Redesigning a Minibinder Against a Methyltransferase Type 11 Domain

Target, the methyltransferase type 11 domain-containing protein from Alphaproteobacteria: MFTRLSQSLFEASIRSAYTRRFREKGAQAEGVFWASRLSQQARFEQVLQDMKSEQGTDRFSLADIGCGYGALFDYIRRTEAWRGIDYSGVDINKEMISYCQREHAQHKHRFTTGRKPDRAVDFAVFVGTFNLCHTDDYALWQDYILRQLALSWARVRTAMVLNITSQAEPLINNNIFYVQPEAFAERLAEAFGPTATCPTRFVQQDVTYVIAKEAK
Starting minibinder, 68 residues: MDVAAMTEKEFRSELNRYLDKALKAHIKFFPNHGLDYTKEDRREFYKDAYEVLDRAFEEWQEIKKEKK

Structure prediction before any mutation:
Amino acid sequence: MFTRLSQSLFEASIRSAYTRRFREKGAQAEGVFWASRLSQQARFEQVLQDMKSEQGTDRFSLADIGCGYGALFDYIRRTEAWRGIDYSGVDINKEMISYCQREHAQHKHRFTTGRKPDRAVDFAVFVGTFNLCHTDDYALWQDYILRQLALSWARVRTAMVLNITSQAEPLINNNIFYVQPEAFAERLAEAFGPTATCPTRFVQQDVTYVIAKEAK
Amino acid sequence: MDVAAMTEKEFRSELNRYLDKALKAHIKFFPNHGLDYTKEDRREFYKDAYEVLDRAFEEWQEIKKEKK
């Protein structure tokens, strides 16, 4: 009961902070706390390449968990290499989902308020979803991450792909959550399935995990 | 923790403790990211947070009722 209470209260904090930032900065990288559009796009390309490699094709379904204003969807649509992707977006922030549905009127069914895929998908993807930490308690935030991943796990056929901030030591600094790459990989593999670790190309202090549904 | 053994006073005290922790972390988040913390930000937080506490209290009442 109290762990779920903490989780729901962290989510209230997440919703409030993102609503404030989005109203101030609008539909751009800074409006969802990204430092720049180029680093956001580098993360998008990395996770899409990882999904393609894992699936063995450029045609697959994905759920974008924490989709924000739909930047990954925009990236996919304007990039010829990724036109075969069946995209869906999910966010706990209703204001961002309303924005996505308004801006993409022909695609409003792709966006839902929630914390897990709205249907079975090949991949659930988490692009920096957990980087901003709404507690001082490292263990509690790590448990929150694992609990959120678990919500998606049952609806994923191939893998979860998690992009997250990393450093040599596990720490929280200025509300940024940093994993130690090897230790967190072991924790993910223990909780879910075989986990591959990739450096996020052209992005420092960042790592991308592929958490496979089954050993191949 | 055995929530079914708690009195209503004890359970409400625990809810307030969790809310206080979440609020402190929430307030701290804003200046760390270049934002001043406003009455609007607090109101947005509490809008969801009170619903969360109400649901937790209702769930606790069901647990107490089923233990009788």
């Amino acid at each position: 009961m109290f762990t779920r209470l903490s989780q729901s209260l962290f989510e209230a904090s997440i919703r409030s902070a993102y609503t404030r930032r989005f109203r101030e900065k609008g539909a751009q990288a800074e409006g969802v706390f990204w430092a720049s559009r180029l680093s956001q796009q580098a993360r998008f390309e990395q996770v899409l390449q990882d999904m393609k490699s894992e699936q063995g094709t450029d045609r697959f379904s994905l759920a974008d968990i924490g989709c924000g204003y739909g930047a990954l969807f925009d990236y996919i649509r304007r990039t010829e290499a990724w036109r075969g992707i069946d995209y869906s977006g999910v966010d706990i922030n209703k204001e961002m989902i309303s924005y996505c549905q308004r801006e993409h009127a022909q695609h409003k069914h792709r966006f839902t308020t929630g914390r897990k895929p709205d249907r079975a998908v090949d991949f659930a993807v988490f692009v920096g979803t957990f980087n901003l930490c709404h507690t001082d308690d490292y263990a509690l935030w790590q448990d929150y991450i694992l609990r959120q991943l678990a919500l998606s796990w049952a609806r994923v056929r191939t893998a979860m792909v998690l992009n997250i901030t990393s450093q040599a030591e596990p720490l929280i600094n200025n509300n940024i959550f940093y994993v130690q790459p090897e230790a967190f990989a072991e924790r993910l593999a223990e909780a879910f399935g075989p986990t591959a670790t990739c450096p996020t190309r052209f992005v420092q202090q960042d790592v991308t995990y592929v958490i496979a549904k089954e050993a191949k | 923790m055995d929530v079914a053994a708690m009195t209503e006073k004890e359970f409400r005290s625990e809810l307030n403790r969790y809310l206080d922790k979440a609020l402190k972390a929430h307030i701290k988040f804003f200046p760390n990211h270049g934002l001043d913390y406003t009455k609007e930000d607090r109101r947005e937080f509490y809008k969801d947070a009170y619903e969360v506490l109400d649901r937790a209290f209702e769930e606790w009442q069901e647990i107490k009722k089923e233990k009788k």

The binder sits on the target's N-terminal helical region, from F2 to K25, and on nearby loops that include G31 to F33, L132 to T135, and N174 and N175. This surface has two characters. F2, L5, L9, A12 and A17, with F33 and L132 on the loops, offer nonpolar contact, while R4, R15, R20, R21 and R23 bring positive charge.

The binder lays two helices across it, joined by a loop. On helix 1, binder F11, L15, Y18 and A22 follow the target's F2, L5 and L9, and F29, F30, N32 and H33 reach A17 and the loops. On helix 2, F45, V52 and W60 make nonpolar contacts, while D41, D48 and E59 pair with R20, R15 and R4. In the loop, D36 also pairs with R20.

All structures here are models, and whether each mutation helps, hurts or changes nothing is likewise a computed judgment, not a measurement. Each design is compared with the working design, the best one so far, which at first is the starting minibinder.

1. The first design carries F30M and E44K, both on the binder's helical faces. It is a poorer predicted binder, so the working design stays as it is. M30 keeps the contacts F30 had with target A17 and R20. E44 sits at the edge of the interface near S16 and R23, and K44 places a positive charge close to the positive R23. That repulsion may contribute, though the two mutations are not separated.

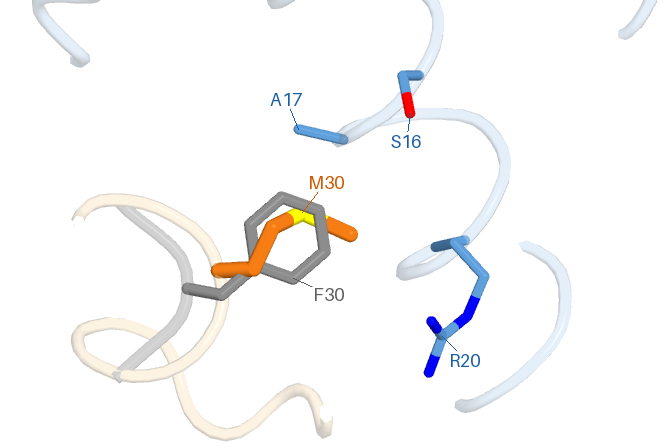
Close-up of F30M beside target residues S16, A17 and R20, with the old side chain in gray, the new one in orange and the target in blue. In every panel, a dashed line is a polar contact in that particular model; the text follows the consensus of the predictions, so the two can differ.

2. Next come F29M on helix 1 and F45K on helix 2. The result is a far poorer predicted binder, and neither mutation is kept. In the working design, F29 touches A17, F33, L132, H134 and N175, while F45 rests against A12 and S13. The model of the new design does not place the binder reliably, so its contacts cannot explain the drop. One plausible factor is that K45 brings a charge to a spot where a nonpolar ring had been.

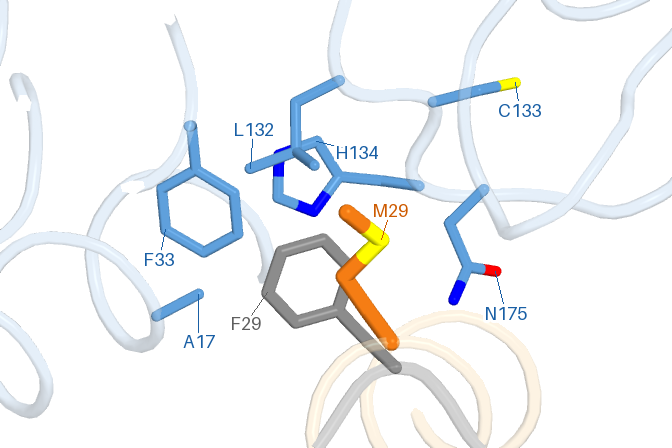
Close-up of F29M beside target residues A17, F33, L132, C133, H134 and N175.

3. This design combines F30Q and N32S, near the end of helix 1. It is a poorer predicted binder than the working design, which does not change. Q30 still meets A17 but no longer contacts R20, and S32 retains the hydrogen bond that N32 made to N175. The likelier weakness is therefore at position 30, where a polar amide replaces a broad nonpolar ring, but the pairing leaves this unproven.

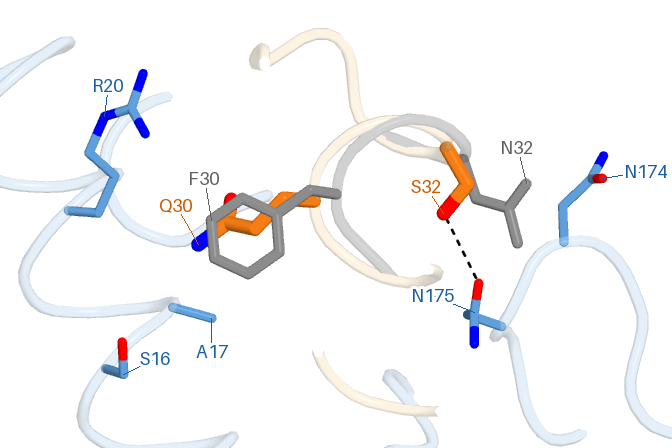
Close-up of F30Q and N32S beside target residues S16, A17, R20, N174 and N175.

4. F30Y is tested alone. As a predicted binder, this design is about equal to the working design, and the mutation is not carried forward. Y30 touches A17 and R20 just as F30 did. Keeping the aromatic ring probably preserves most of what this position provides. The model also loses hydrogen bonds to S16 from H26 and from the backbone of D41, with no clear effect on the outcome.

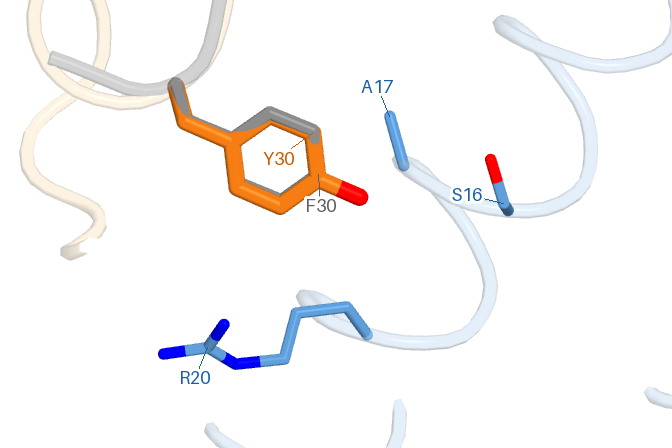
Close-up of F30Y beside target residues S16, A17 and R20.

5. Here E14Q on helix 1 is joined by E44P on helix 2. Together they make a poorer predicted binder, and the working design stands. Q14 keeps the contact with F2, so nothing at that position accounts for the loss. P44 remains near S16 but moves out of reach of R23. Proline fits poorly within a helix, which may be the cost here, although no design tests it alone.

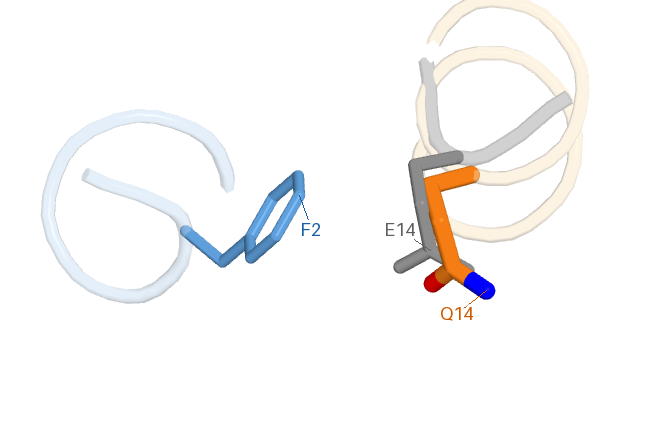
Close-up of E14Q beside target residue F2.

6. F29Y and E44Q are introduced together. This is a far poorer predicted binder, and both mutations are dropped. Y29 keeps an aromatic ring but adds a polar hydroxyl where F29 had met A17, F33, L132, H134 and N175. That group may be unwelcome among the nonpolar neighbors. The binder's modelled placement is again unreliable, however, so there are no dependable new contacts to support the idea.

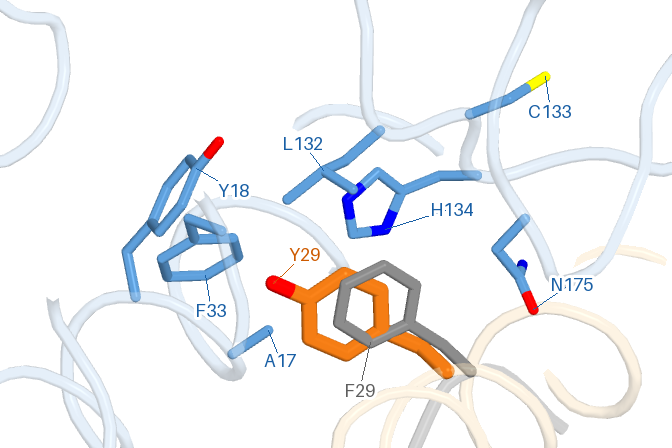
Close-up of F29Y beside target residues A17, Y18, F33, L132, C133, H134 and N175.

7. At the end of helix 1, N32A and H33M change neighboring residues. The design is about as good a predicted binder as the working design, which remains in place. A32 gives up the hydrogen bond to N175. M33 gives up the side-chain hydrogen bond H33 made to the backbone of N174, but it keeps its own backbone hydrogen bond to R21 and the contact with F33, and it adds L132. Lost polar contacts and gained nonpolar contact may roughly cancel.

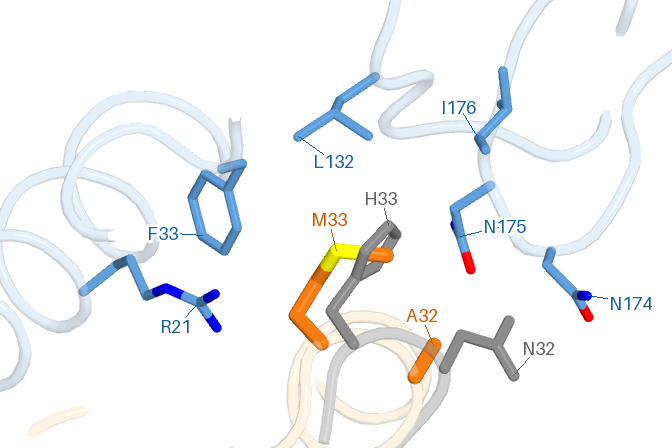
Close-up of H33M and N32A beside target residues R21, F33, L132, N174, N175 and I176.

8. The mutations are F29V on helix 1 and E44M on helix 2. This design is a better predicted binder, and it becomes the working design with V29 and M44. The smaller V29 touches only L132 and N175, giving up A17, F33 and H134. M44, in contrast, now lies against S16 and T19, and the unchanged H33 reaches L132 and I176. The added nonpolar contact around M44 and H33 may outweigh what V29 gives up, but the share due to each mutation is unknown.

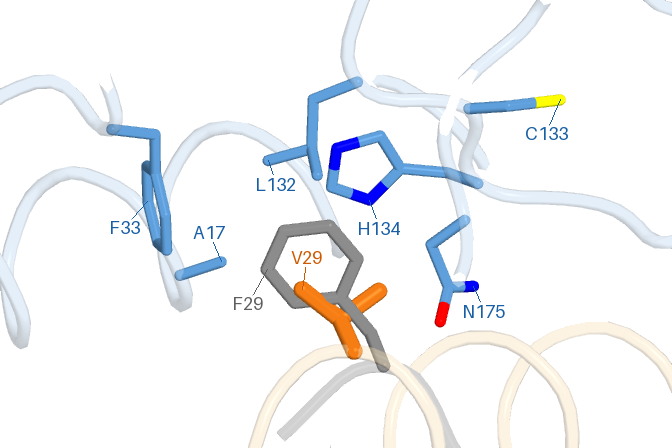
Close-up of F29V beside target residues A17, F33, L132, C133, H134 and N175.

9. Two helix 2 positions change, with D48Q and L53F. The outcome is a far poorer predicted binder, and the working design is kept. D48 had touched A12 and formed a salt bridge with R15. Q48 gains a side-chain hydrogen bond to the backbone of A12 and still touches R15, but it has no charge to pair with it. F53 shifts its contact from L9 to L5. Losing the charge pair is a reasonable partial explanation, with the larger ring at 53 as a possible second one.

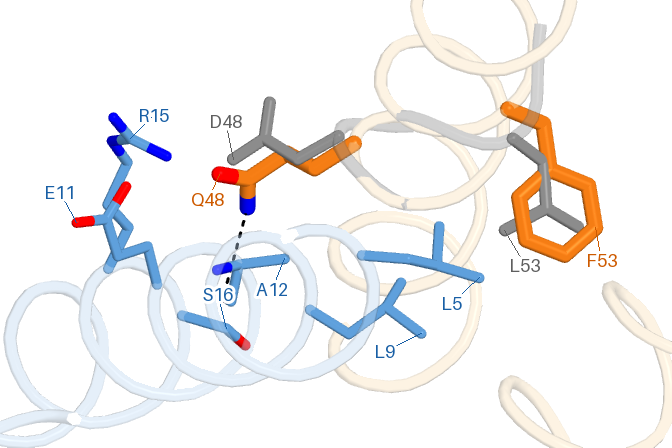
Close-up of D48Q and L53F beside target residues L5, L9, E11, A12, R15 and S16.

10. A25H on helix 1 is paired with D41W on helix 2. The design is a far poorer predicted binder, and neither mutation enters the working design. H25 gains a good deal: its side chain hydrogen-bonds to the backbone of H134 and T135 and to D136. W41 touches T19, R20 and R23 but cannot form the salt bridge D41 made with R20. The missing negative charge may cost more than the new contacts at 25 return.

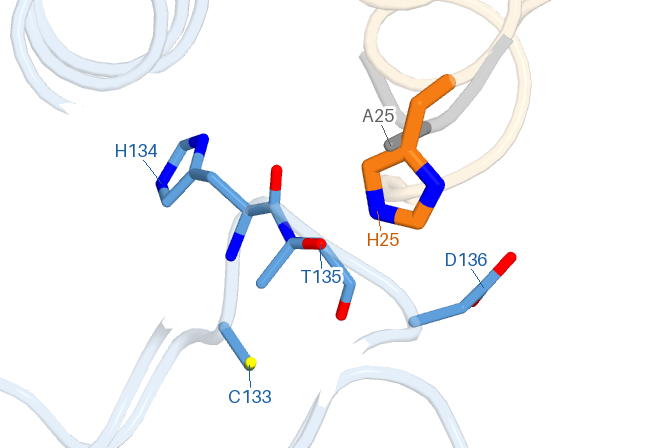
Close-up of A25H beside target residues C133, H134, T135 and D136.

11. L35S changes the loop between the helices and is the only mutation. It yields a poorer predicted binder, so L35 stays. L35 lies against R21 and F33, whereas S35 forms hydrogen bonds to R21 and E24. Because nothing else is mutated, the loss belongs to this change. Nonpolar contact seems worth more here than the new polar bonds, though the model also loses the salt bridge between D36 and R20.

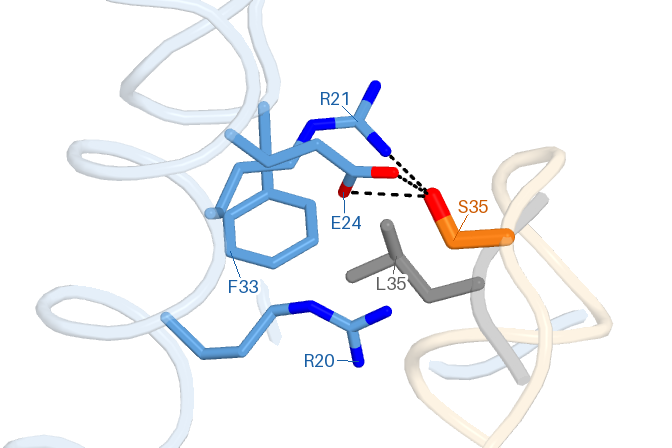
Close-up of L35S beside target residues R20, R21, E24 and F33.

12. The next pair, T38D in the loop and M44D on helix 2, adds two negative charges. Even so, it is a poorer predicted binder, and the working design is unchanged. D38 forms a salt bridge with R20 and D44 forms one with R23. But D36 loses its own salt bridge with R20, and the contacts M44 made with S16 and T19 disappear. The new charges may partly replace interactions already present rather than add to them.

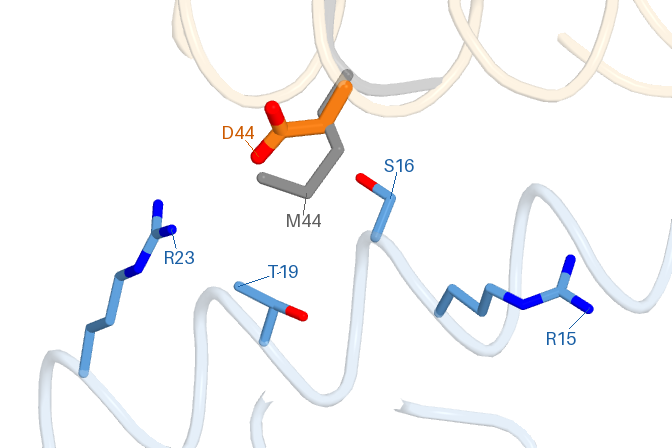
Close-up of M44D beside target residues R15, S16, T19 and R23.

13. D36E and D41Q alter the two acids that face R20. This design is a far poorer predicted binder, and both aspartates remain. E36 is still near R20 but loses its backbone hydrogen bond and its salt bridge. Q41 keeps a backbone hydrogen bond to S16 and adds one from its side chain, yet it has no charge for R20. Weaker charge pairing with that arginine is the likely common thread.

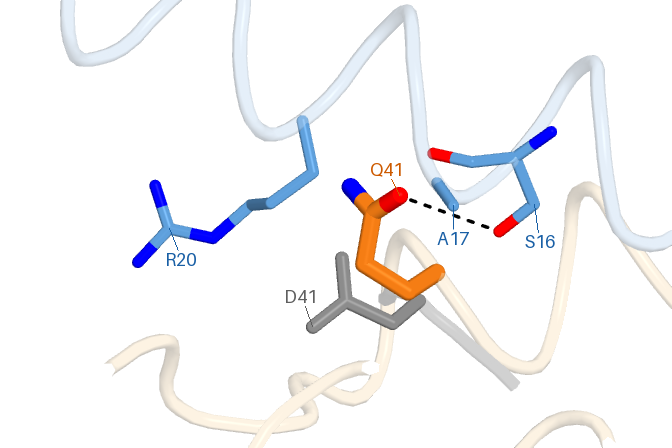
Close-up of D41Q beside target residues S16, A17 and R20.

14. K28V on helix 1 and D48L on helix 2 come next. The pair gives a poorer predicted binder, and the working design does not change. V28 loses the salt bridge K28 made with D136. L48 still touches A12 and R15, but the salt bridge with R15 is gone. Each mutation removes a charge pair, which fits the decline without showing which one matters more.

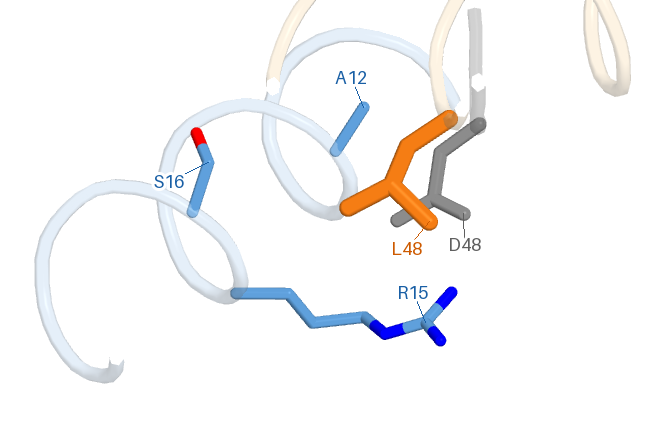
Close-up of D48L beside target residues A12, R15 and S16.

15. H33R and D36P sit on either side of the turn that follows helix 1. The design is roughly equal to the working design as a predicted binder, and it is not carried forward. R33 still touches F33, L132 and I176 but loses the hydrogen bonds H33 made to R21 and to the backbone of N174. P36 keeps the backbone hydrogen bond to R20 without the salt bridge. The contacts do not explain why these losses leave the prediction level.

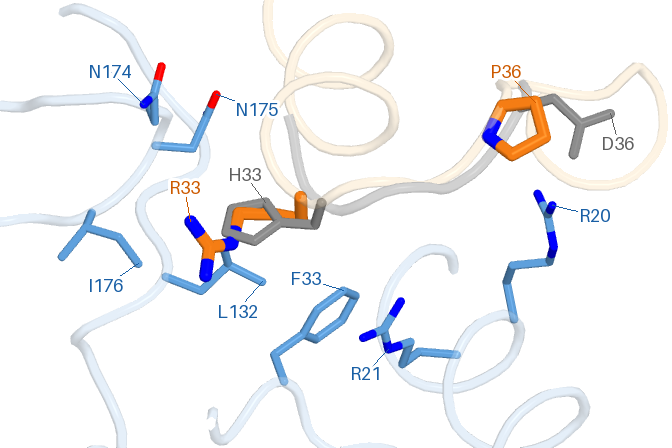
Close-up of H33R and D36P beside target residues R20, R21, F33, L132, N174, N175 and I176.

16. H33M returns, this time alone and beside V29 and M44. It produces a better predicted binder, and M33 joins the working design. The hydrogen bonds of H33 to R21 and to the backbone of N174 are lost, as are its contacts with F33 and I176. In exchange, M33 meets A17, Y18, R21 and L132. A flexible nonpolar side chain probably suits this mixed, largely nonpolar pocket better than a polar ring.

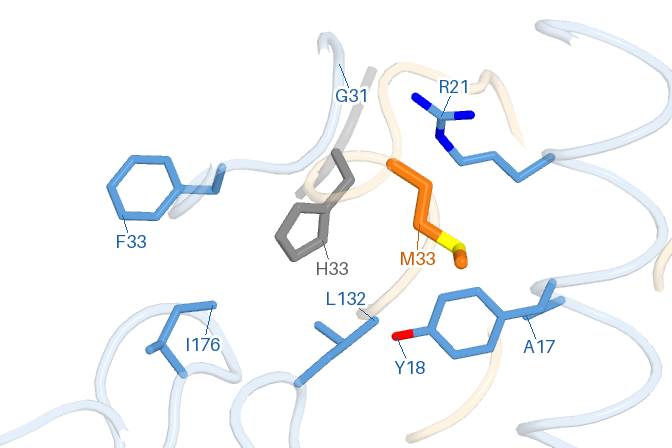
Close-up of H33M beside target residues A17, Y18, R21, G31, F33, L132 and I176.

17. F11I and N32A both lie on helix 1, toward opposite ends. This design is a better predicted binder, and it becomes the working design with I11 and A32. I11 still touches M1 and F2. A32 stays close to the loops but gives up the contact N32 made with L132 and its side-chain hydrogen bond to the backbone of N174. The polar bonds at 32 may therefore matter little, although the benefit could come from either mutation.

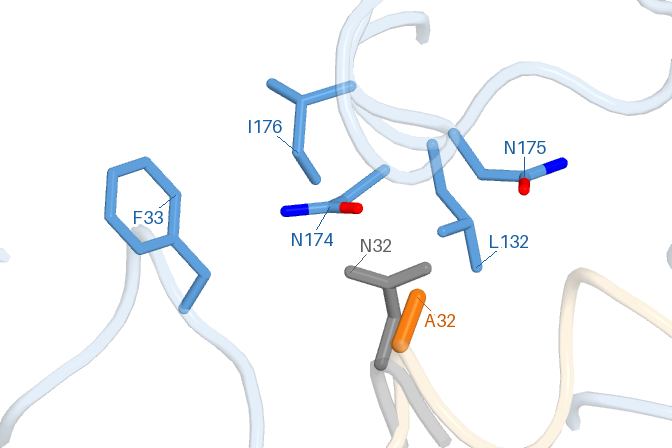
Close-up of N32A beside target residues F33, L132, N174, N175 and I176.

18. The last design brings D41W together with V52T, both on helix 2. It is a far poorer predicted binder, and the working design stays as it was. T52 keeps the contacts V52 had with S8 and L9. W41 spreads over T19, R20 and R23 and gains a backbone hydrogen bond to S16, but it loses the salt bridge with R20. A large aromatic ring seems a poor substitute for negative charge at this position.

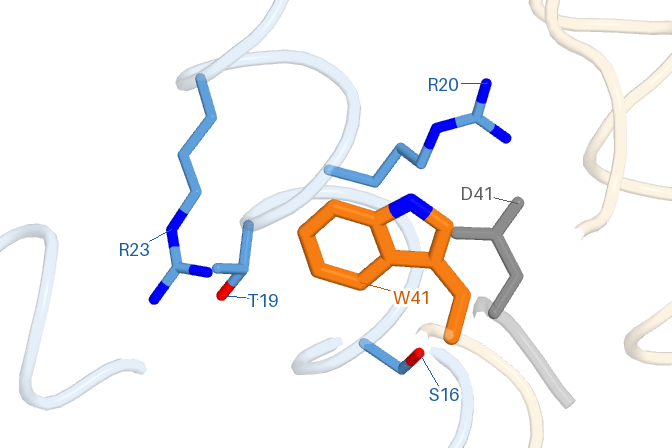
Close-up of D41W beside target residues S16, T19, R20 and R23.

The best design overall is therefore the one from paragraph 17, a far better predicted binder than the starting minibinder. It carries F11I, F29V, N32A, H33M and E44M.

Final minibinder: MDVAAMTEKEIRSELNRYLDKALKAHIKVFPAMGLDYTKEDRRMFYKDAYEVLDRAFEEWQEIKKEKK

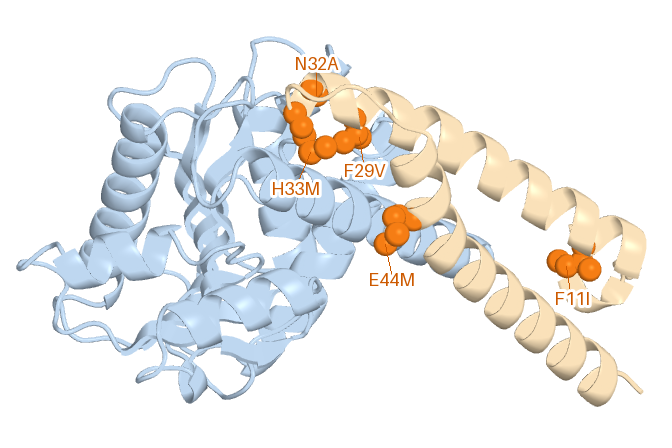
The whole final complex, with the target in pale blue, the binder in pale orange and the side chains that differ from the start as orange spheres.

What does this target want from a binder? Along helix 1, the predictions favor nonpolar side chains facing F2, L5 and L9, a role filled by I11, L15, Y18 and A22. Farther along, they favor an aromatic residue at 30, where tyrosine matches phenylalanine, and methionine at 33, whose benefit is shown alone in the later working design. Valine at 29 and alanine at 32 belong to improved designs, but each arrived with a partner, so their own contributions remain open.

In the loop, L35 should stay nonpolar, as its single mutation to serine shows. On helix 2, the predictions favor negative charge opposite the arginines: D41 for R20 and D48 for R15. Every replacement tried at these two positions gives a poorer design, though always alongside another mutation. D36 is less certain, since proline there, together with H33R, leaves the prediction level. Methionine at 44 is the only replacement there to appear in an improved design, while lysine, proline, glutamine and aspartate all appear in poorer ones.

The predictions advise against trading the acids at 41 and 48 for neutral side chains, even ones that gain other contacts, and against a polar residue at 35. They also give reason for caution about placing lysine at 45 or near R23. The broader lesson is that a new hydrogen bond or salt bridge is not a gain in itself: what it replaces matters just as much.